The target is a DinB family protein from Reichenbachiella.

Target sequence: MDIKPASQRILDQLTYLLENLTNDEYSKTLSVLHDNSIGQHMRHTLEFFTCLMTGRPLGLVNYDERERDVFLESNTLEALSTISTLKVEFANIVDNQPLILVRQGYDLSSNEKHEVESNLYRELIYNIEHAVHHMALMKIGLKEIKSELELPKDFGVASSTIKFRQSQQASA

Starting minibinder sequence: MTPEEREQERKYTRIFIGNAQARLSLRLAHAKEQGSVEAYHRDKGVKKLQAELAAQLARLERLTQ

Predicted structure:
Amino acid sequence: MDIKPASQRILDQLTYLLENLTNDEYSKTLSVLHDNSIGQHMRHTLEFFTCLMTGRPLGLVNYDERERDVFLESNTLEALSTISTLKVEFANIVDNQPLILVRQGYDLSSNEKHEVESNLYRELIYNIEHAVHHMALMKIGLKEIKSELELPKDFGVASSTIKFRQSQQASA
Amino acid sequence: MTPEEREQERKYTRIFIGNAQARLSLRLAHAKEQGSVEAYHRDKGVKKLQAELAAQLARLERLTQ
Repeated sequence: MDIKPASQRILDQLTYLLENLTNDEYSKTLSVLHDNSIGQHMRHTLEFFTCLMTGRPLGLVNYDERERDVFLESNTLEALSTISTLKVEFANIVDNQPLILVRQGYDLSSNEKHEVESNLYRELIYNIEHAVHHMALMKIGLKEIKSELELPKDFGVASSTIKFRQSQQASA
Repeated sequence: MTPEEREQERKYTRIFIGNAQARLSLRLAHAKEQGSVEAYHRDKGVKKLQAELAAQLARLERLTQ
């Protein structure tokens, strides 16, 4: 299963971004991000991964009720430490396992909660795509505040798009 | 547990310890900057990190015999 290398790659890209931002740049609210900051997108991304890893031994995950830590959006060293922990936790995943996903329904007029049968690998796939979405927004924010910083070419790009680009470069 | 698996678990445990210590230090420094070490001692995040640190230290001791 290639999901663990993909997760580690995402975390490495986030590490590179964090290592190249000051806390002021990280937490600055930007109109291009609808008055959100790069740090808020990073916090959201890392909290989802953390929520999954915390729910894993319990067999249950609820991202709507995830623990929120605003220090993650204001301090790059806090985010880097969180990533280091996640890298170890991902390395410890050896097998898939069933999970129950608890979430709010799509009906905006209701607060009804739903339970859905899921599994660890399905939730990791979701978390990877969720991270890619936020990374694309971080890239937009970065271009506004620090346009000279070169991000990896594939930063915030879905794996399917990367594979398509690679196939266009091959002569086969 | 093989000796290699035990050593790998010690390595992971040390990483968790170091990360928890670093995160606690950042929160203490922040609380001092804000002029209220009392806020640090009352913080739920700090209490959770302290519990995690204690658990990982105990785990490392068991893995080291």

Nothing here was measured in an assay; all structures and effects on binding are computed predictions.

## Variant 1: R23N

Arg23, on the binder's first helix, forms salt bridges with target Asp69 and Glu78 and rests against Ser81. Upon R23N, the complex is predicted to form far less readily. The variant cannot be placed reliably on the target, so its contacts are unknown. A short, neutral asparagine probably cannot stand in for a long, positive side chain beside these acidic residues.

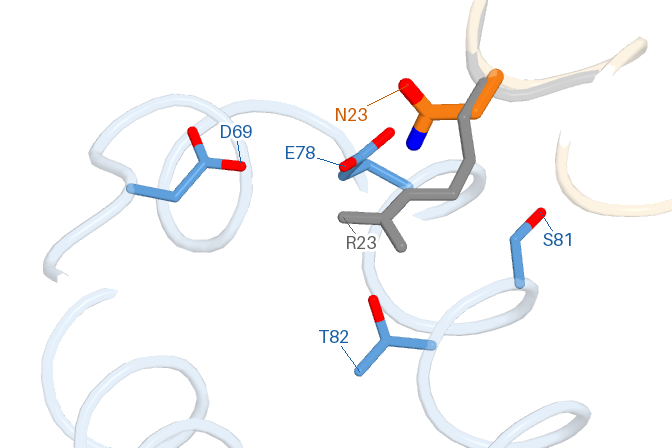
R23N overlaid on the parent's pose, with the old side chain gray, the new one orange, and target Asp69, Glu78, Ser81 and Thr82 blue. Each close-up shows one of several predicted models, with close polar atoms joined by dashes; some don't hold up in repeat predictions, and the text doesn't count them.

## Variant 2: S36D

Ser36 lies in a binder loop and makes no lasting contact with the target. Against the parent sequence, S36D is predicted to leave binding about the same, and it is not kept. The aspartate finds no partner either, which likely explains why the added charge matters little.

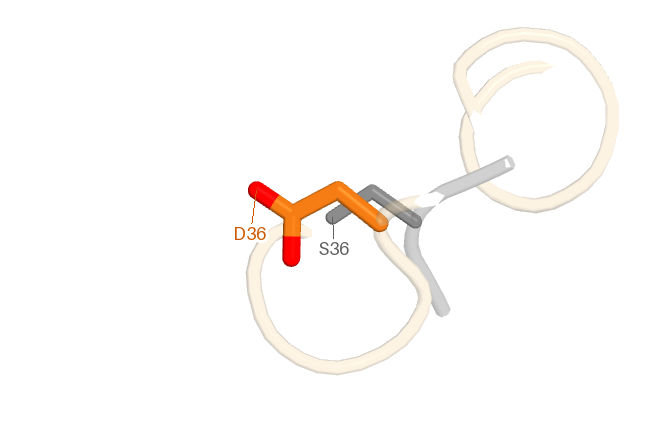
S36D, with no target residue near enough to draw.

## Variant 3: R27A

Binder Arg27, a helical turn beyond Arg23, pairs with target Asp69 and Glu78 and leans on Phe71. As a result of R27A, much of the predicted affinity is lost. No dependable bound arrangement emerges. Alanine removes both the charge and the long stem that can lie against a ring, and either loss could contribute.

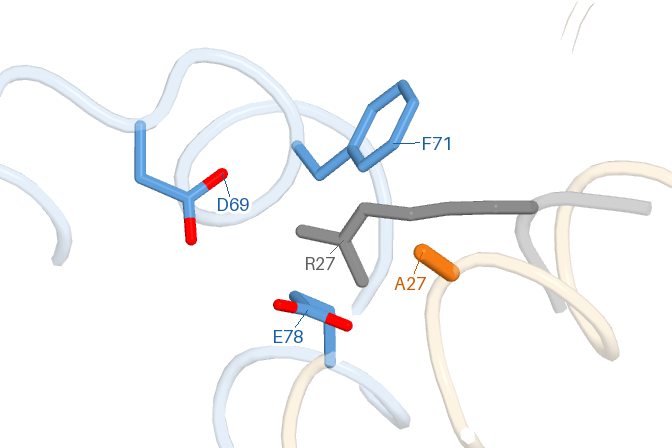
R27A beside target Asp69, Phe71 and Glu78.

## Variant 4: N19D

Asn19, on the binder's first helix, hydrogen-bonds to target Ser84 and Thr85. With N19D, modelled binding weakens sharply, and the binder's placement becomes uncertain. Aspartate has nearly the same shape, but its side chain cannot donate a hydrogen bond and brings negative charge to an already acidic surface. The cost therefore seems to come from chemistry more than size.

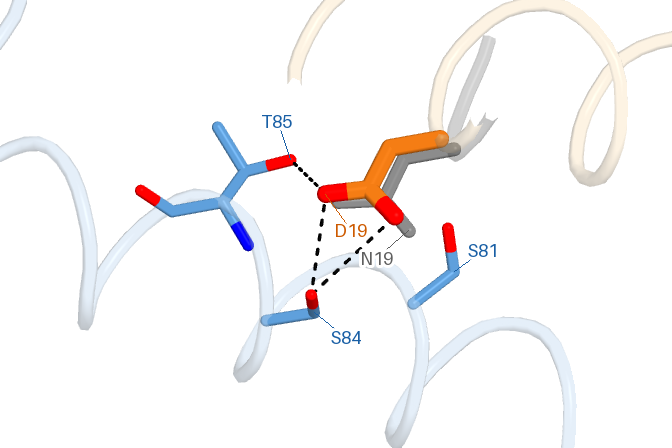
N19D beside target Ser81, Ser84 and Thr85.

## Variant 5: Y12W/N19Q

Binder Tyr12 lies against target Val88 and Asn92, while binder Asn19 bonds to target Ser84 and Thr85. Upon Y12W/N19Q, the complex is expected to form less readily. There is no trustworthy structure to inspect. Both replacements add bulk, and glutamine may push the amide past its partners, but their effects cannot be separated.

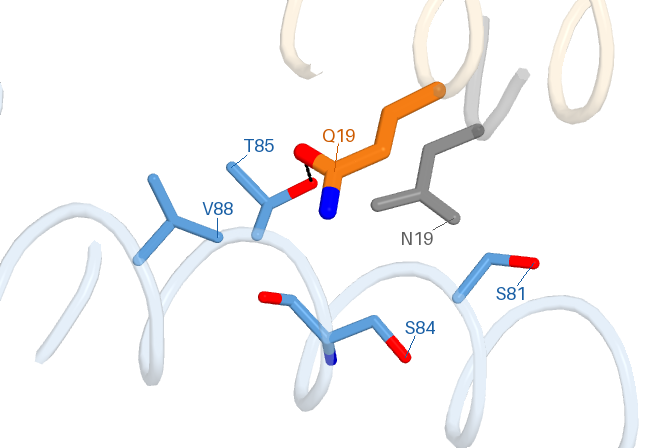
N19Q beside target Ser81, Ser84, Thr85 and Val88.

## Variant 6: R27K

Lysine keeps the positive charge of binder Arg27, which meets target Asp69, Glu78 and Phe71. Against the parent sequence, R27K is predicted to give a far poorer binder, with no well-defined position on the target. Charge alone appears insufficient. Arginine's flat guanidinium group can spread hydrogen bonds between carboxylates in a way that lysine's compact amine may not reproduce.

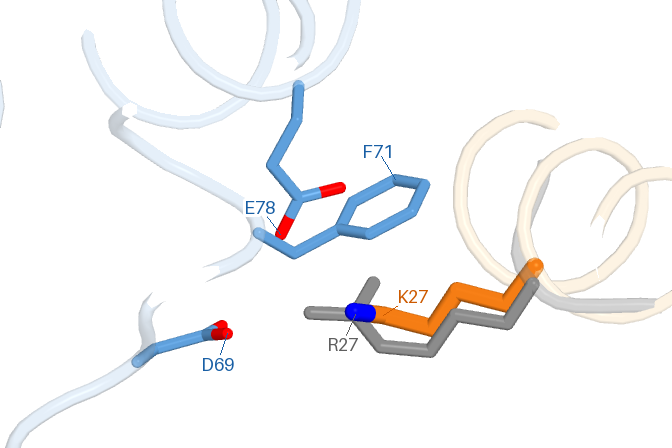
R27K overlaid on the parent's pose, with target Asp69, Phe71 and Glu78.

## Variant 7: F16I/R27L

Binder Phe16 touches target Thr85, Val88 and Glu89, and binder Arg27 bridges target Asp69 and Glu78. As a result of F16I/R27L, computed affinity falls steeply. The new contacts cannot be read with confidence. Given R27A and R27K, losing the arginine could account for the drop, so this pair says little about isoleucine at position 16.

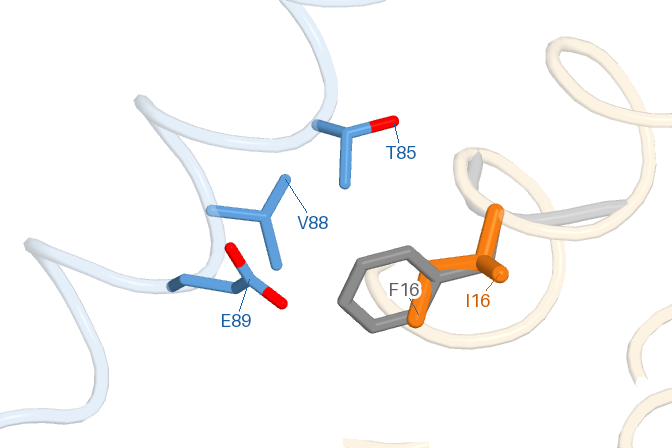
F16I overlaid on the parent's pose, with target Thr85, Val88 and Glu89.

## Variant 8: S25A

Ser25 sits on the binder's first helix without consistently touching the target. With S25A, predicted binding holds steady. Alanine also stays clear of the target, and its usual preference for helices brings no evident benefit. The starting design remains the parent sequence.

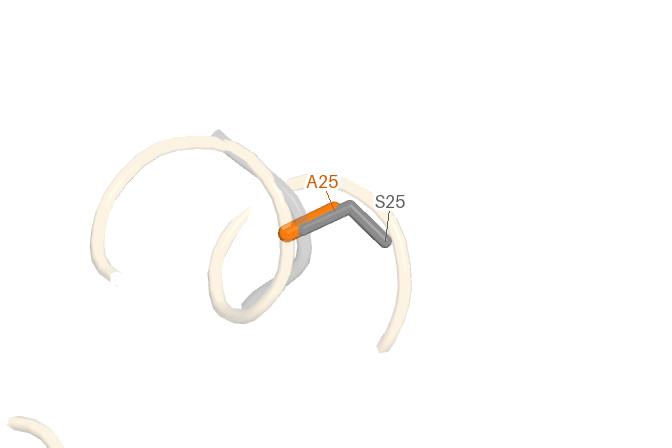
S25A, with no target residue close enough to show.

## Variant 9: G45F

Gly45, on the binder's third helix, has no side chain and no stable target contact. Upon G45F, the complex is predicted to form far more readily. The new ring lies against the target loop of Glu67, Arg68 and Asp69. Charged residues also offer carbon stems and backbone for packing, and phenylalanine plausibly fills empty space beside them. The gain comes even though binder Arg23 loses its salt bridge to target Asp69. G45F joins the parent sequence.

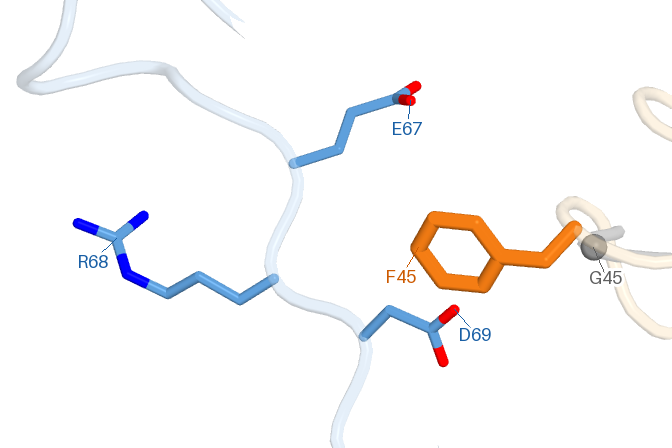
G45F beside target Glu67, Arg68 and Asp69.

## Variant 10: A31F

Ala31, on the binder's first helix, has no regular partner on the target. Against the parent sequence, A31F is predicted to leave binding essentially unchanged. The ring reaches target Phe71, binder Arg23 regains target Asp69, and binder Arg27 settles against target Glu78. However, binder Leu26 loses touch with Phe71, so the changes may cancel. The replacement is not kept.

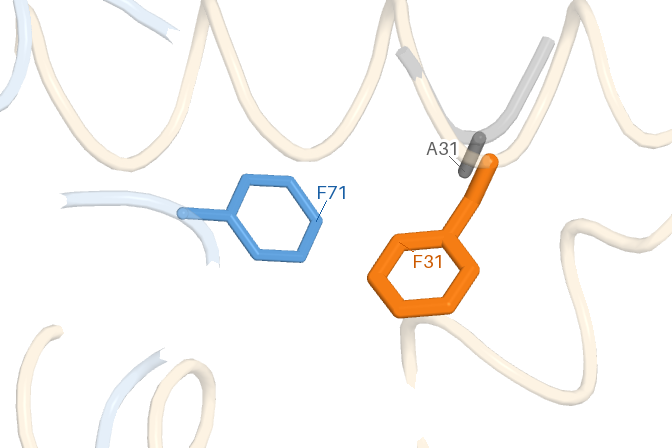
A31F beside target Phe71.

## Variant 11: R23F/R27K

Binder Arg23 now pairs with target Glu78 and touches Ser81, while binder Arg27 still meets target Asp69, Glu78 and Phe71. As a result of R23F/R27K, a great deal of modelled affinity is lost, and no convincing complex appears. R27K was already very costly alone, so the phenylalanine's share is unknown.

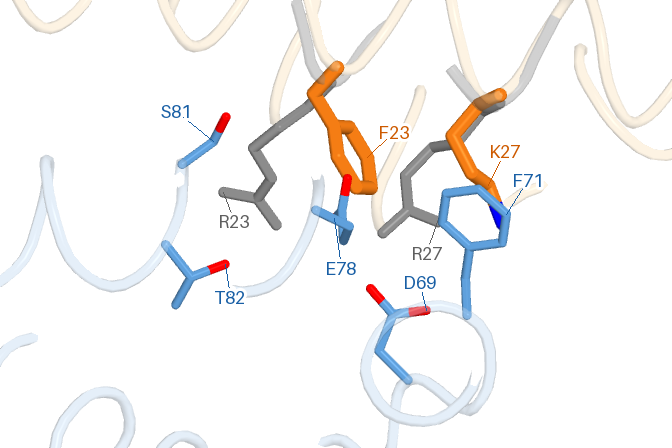
R23F/R27K overlaid on the parent's pose, with target Asp69, Phe71, Glu78, Ser81 and Thr82.

## Variant 12: R23N

This time asparagine replaces binder Arg23, the neighbour of target Glu78 and Ser81, in a parent sequence carrying G45F. With R23N, predicted binding weakens greatly. Asn23 touches and hydrogen-bonds to Glu78, and binder Asn19 gains a backbone hydrogen bond with target Ser81. These neutral bonds apparently cannot make up for the salt bridge.

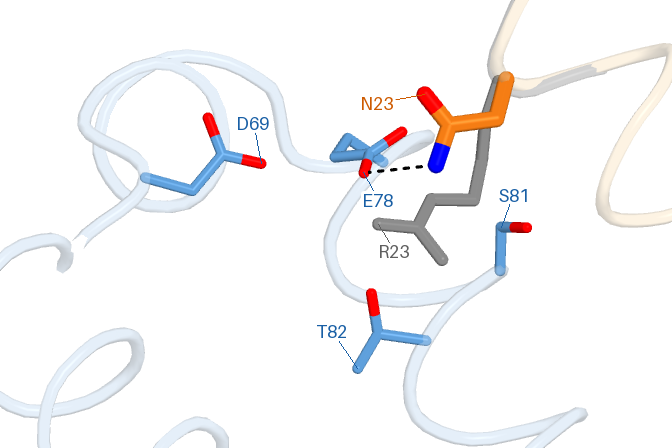
R23N beside target Asp69, Glu78, Ser81 and Thr82.

## Variant 13: R23K/H30M

Binder Arg23 pairs with target Glu78, and His30, further along the same helix, rests on target Phe71. Upon R23K/H30M, the complex is expected to form far less readily. Met30 keeps the Phe71 contact. Lys23 lies along target Glu78, Ser81 and Thr82 and hydrogen-bonds to Thr82, but forms no salt bridge. That loss is a plausible cause, although H30M may contribute.

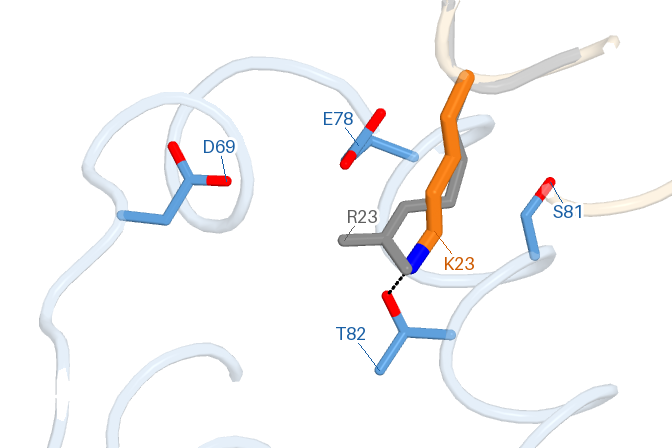
R23K beside target Asp69, Glu78, Ser81 and Thr82.

## Variant 14: N19I

Binder Asn19 touches target Ser81 and hydrogen-bonds to Ser84 and Thr85. Against the parent sequence, N19I is predicted to make a poorer binder. Isoleucine sits against Ser81 and Ser84 without those bonds, and binder Ile15 loses contact with target Val88. Together with N19D, this suggests that the hydroxyl-rich patch prefers a neutral, polar partner.

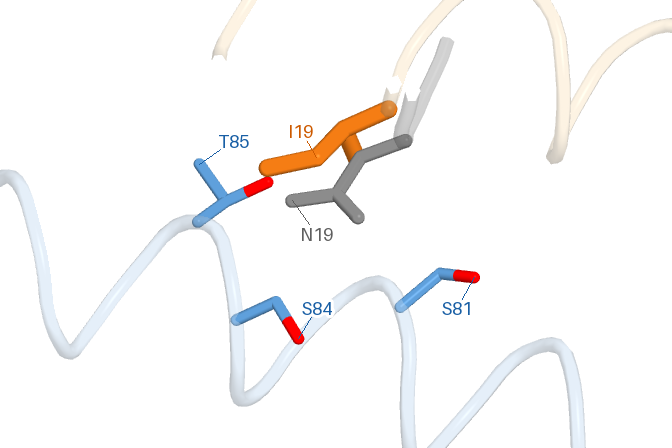
N19I beside target Ser81, Ser84 and Thr85.

## Variant 15: F16I

Binder Phe16, which covers target Thr85, Val88 and Glu89, is now replaced on its own. As a result of F16I, predicted affinity is gained. Ile16 holds only Val88 in this model, while binder Tyr12 also reaches target Ala91. The smaller hydrophobic side chain may let the helices fit more comfortably, though the contacts alone do not explain the gain. Any benefit in variant 7 was probably masked by R27L. F16I is carried forward.

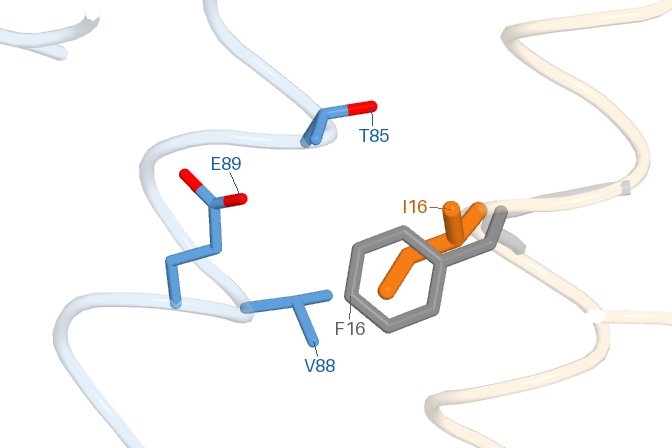
F16I beside target Thr85, Val88 and Glu89.

## Variant 16: E9Q/Y12D

Early in the binder's first helix, Glu9 only grazes target Asn92, while Tyr12 lies against target Val88, Ala91 and Asn92. With E9Q/Y12D, modelled binding improves. Gln9 has no persistent contact, and Asp12 keeps Val88 while hydrogen-bonding to Asn92. That bond may be worth more than the ring's broader packing, and E9Q may help by removing a nearby negative charge. Neither replacement is tested alone, and both enter the parent sequence.

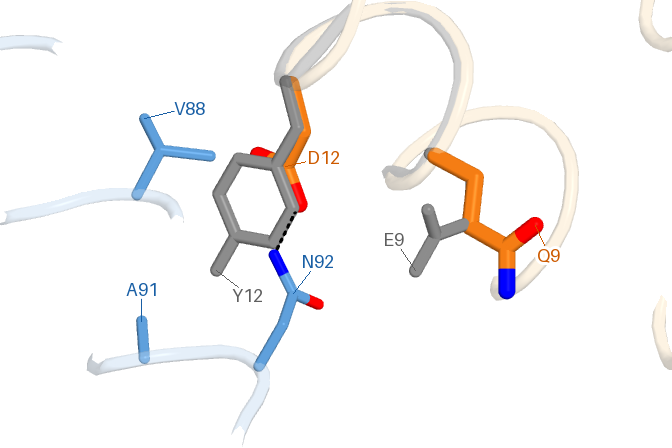
E9Q/Y12D beside target Val88, Ala91 and Asn92.

## Variant 17: L26Y

Leu26, on the binder's first helix, nestles against target Phe71, Leu77 and Glu78. Upon L26Y, the complex is predicted to form about as readily. Tyrosine touches the same residues, suggesting that there is room for a ring but no reward for it. Leucine stays.

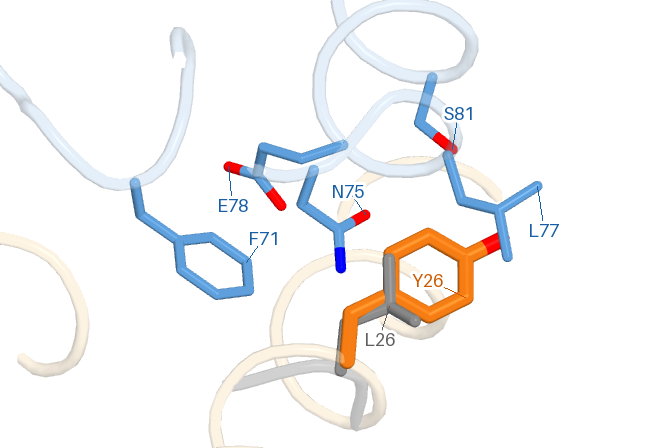
L26Y beside target Phe71, Asn75, Leu77, Glu78 and Ser81.

## Variant 18: R23N

In the updated parent sequence, binder Arg23 still pairs with target Glu78 and touches Ser81. Against this parent, R23N is predicted to give a poorer binder, though the penalty is less severe than before. Asn23 rests on Glu78 and hydrogen-bonds to Ser81, whose backbone also gains a bond from binder Asn19. The missing salt bridge is again the likely cost, perhaps cushioned by improvements elsewhere. Arginine is retained.

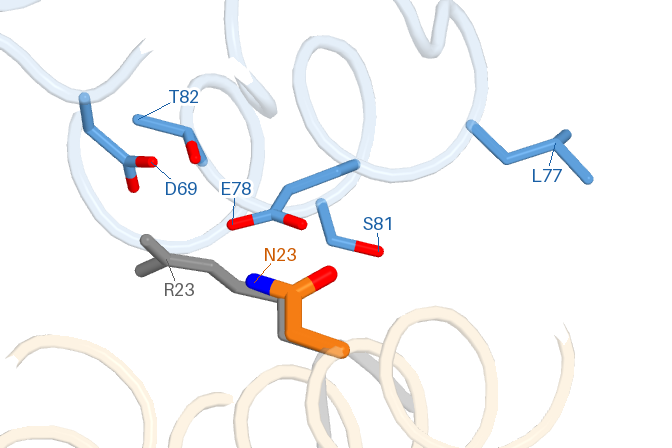
R23N beside target Asp69, Leu77, Glu78, Ser81 and Thr82.

## What the predictions favor

The best design is variant 16, which carries E9Q/Y12D/F16I/G45F and is predicted to bind far better than the start, with a confidently modelled interface.

Final sequence: MTPEEREQQRKDTRIIIGNAQARLSLRLAHAKEQGSVEAYHRDKFVKKLQAELAAQLARLERLTQ

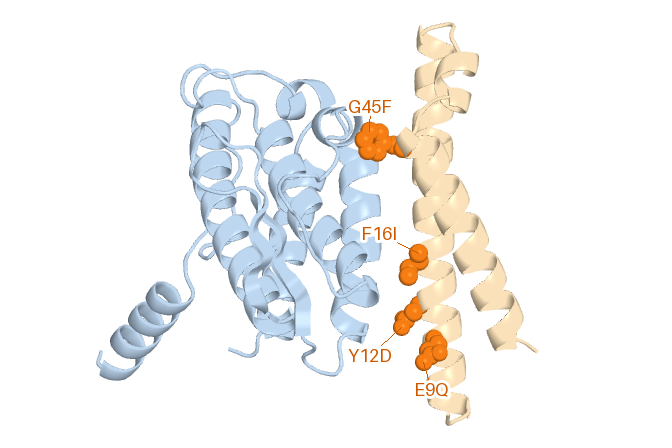
The whole final complex, with the target pale blue, the binder pale orange, and side chains that differ from the start as orange spheres.

The predictions favor a first helix whose chemistry changes along its length to match the target. Arginines at binder positions 23 and 27 pair with target Glu78, and Arg27 also with Asp69. A short, neutral amide at position 19 suits target Ser84 and Thr85. Binder Ile15 and Ile16 cover target Val88, with Ile16 also touching Thr85 in the final model, and binder Asp12, favored together with Gln9, bonds to target Asn92. Binder Leu26 and His30 supply packing around target Phe71.

On the binder's third helix, phenylalanine at position 45 gives the largest predicted gain, lying against the target loop from Glu67 to Asp69, while binder Lys44 and Lys48 pair with Glu67.

The predictions offer little reward for the replacements tried away from the interface, or for rings at positions 26 and 31. They argue against leaving position 45 as glycine, making position 19 acidic or hydrophobic, and giving up either arginine, even for lysine at position 27.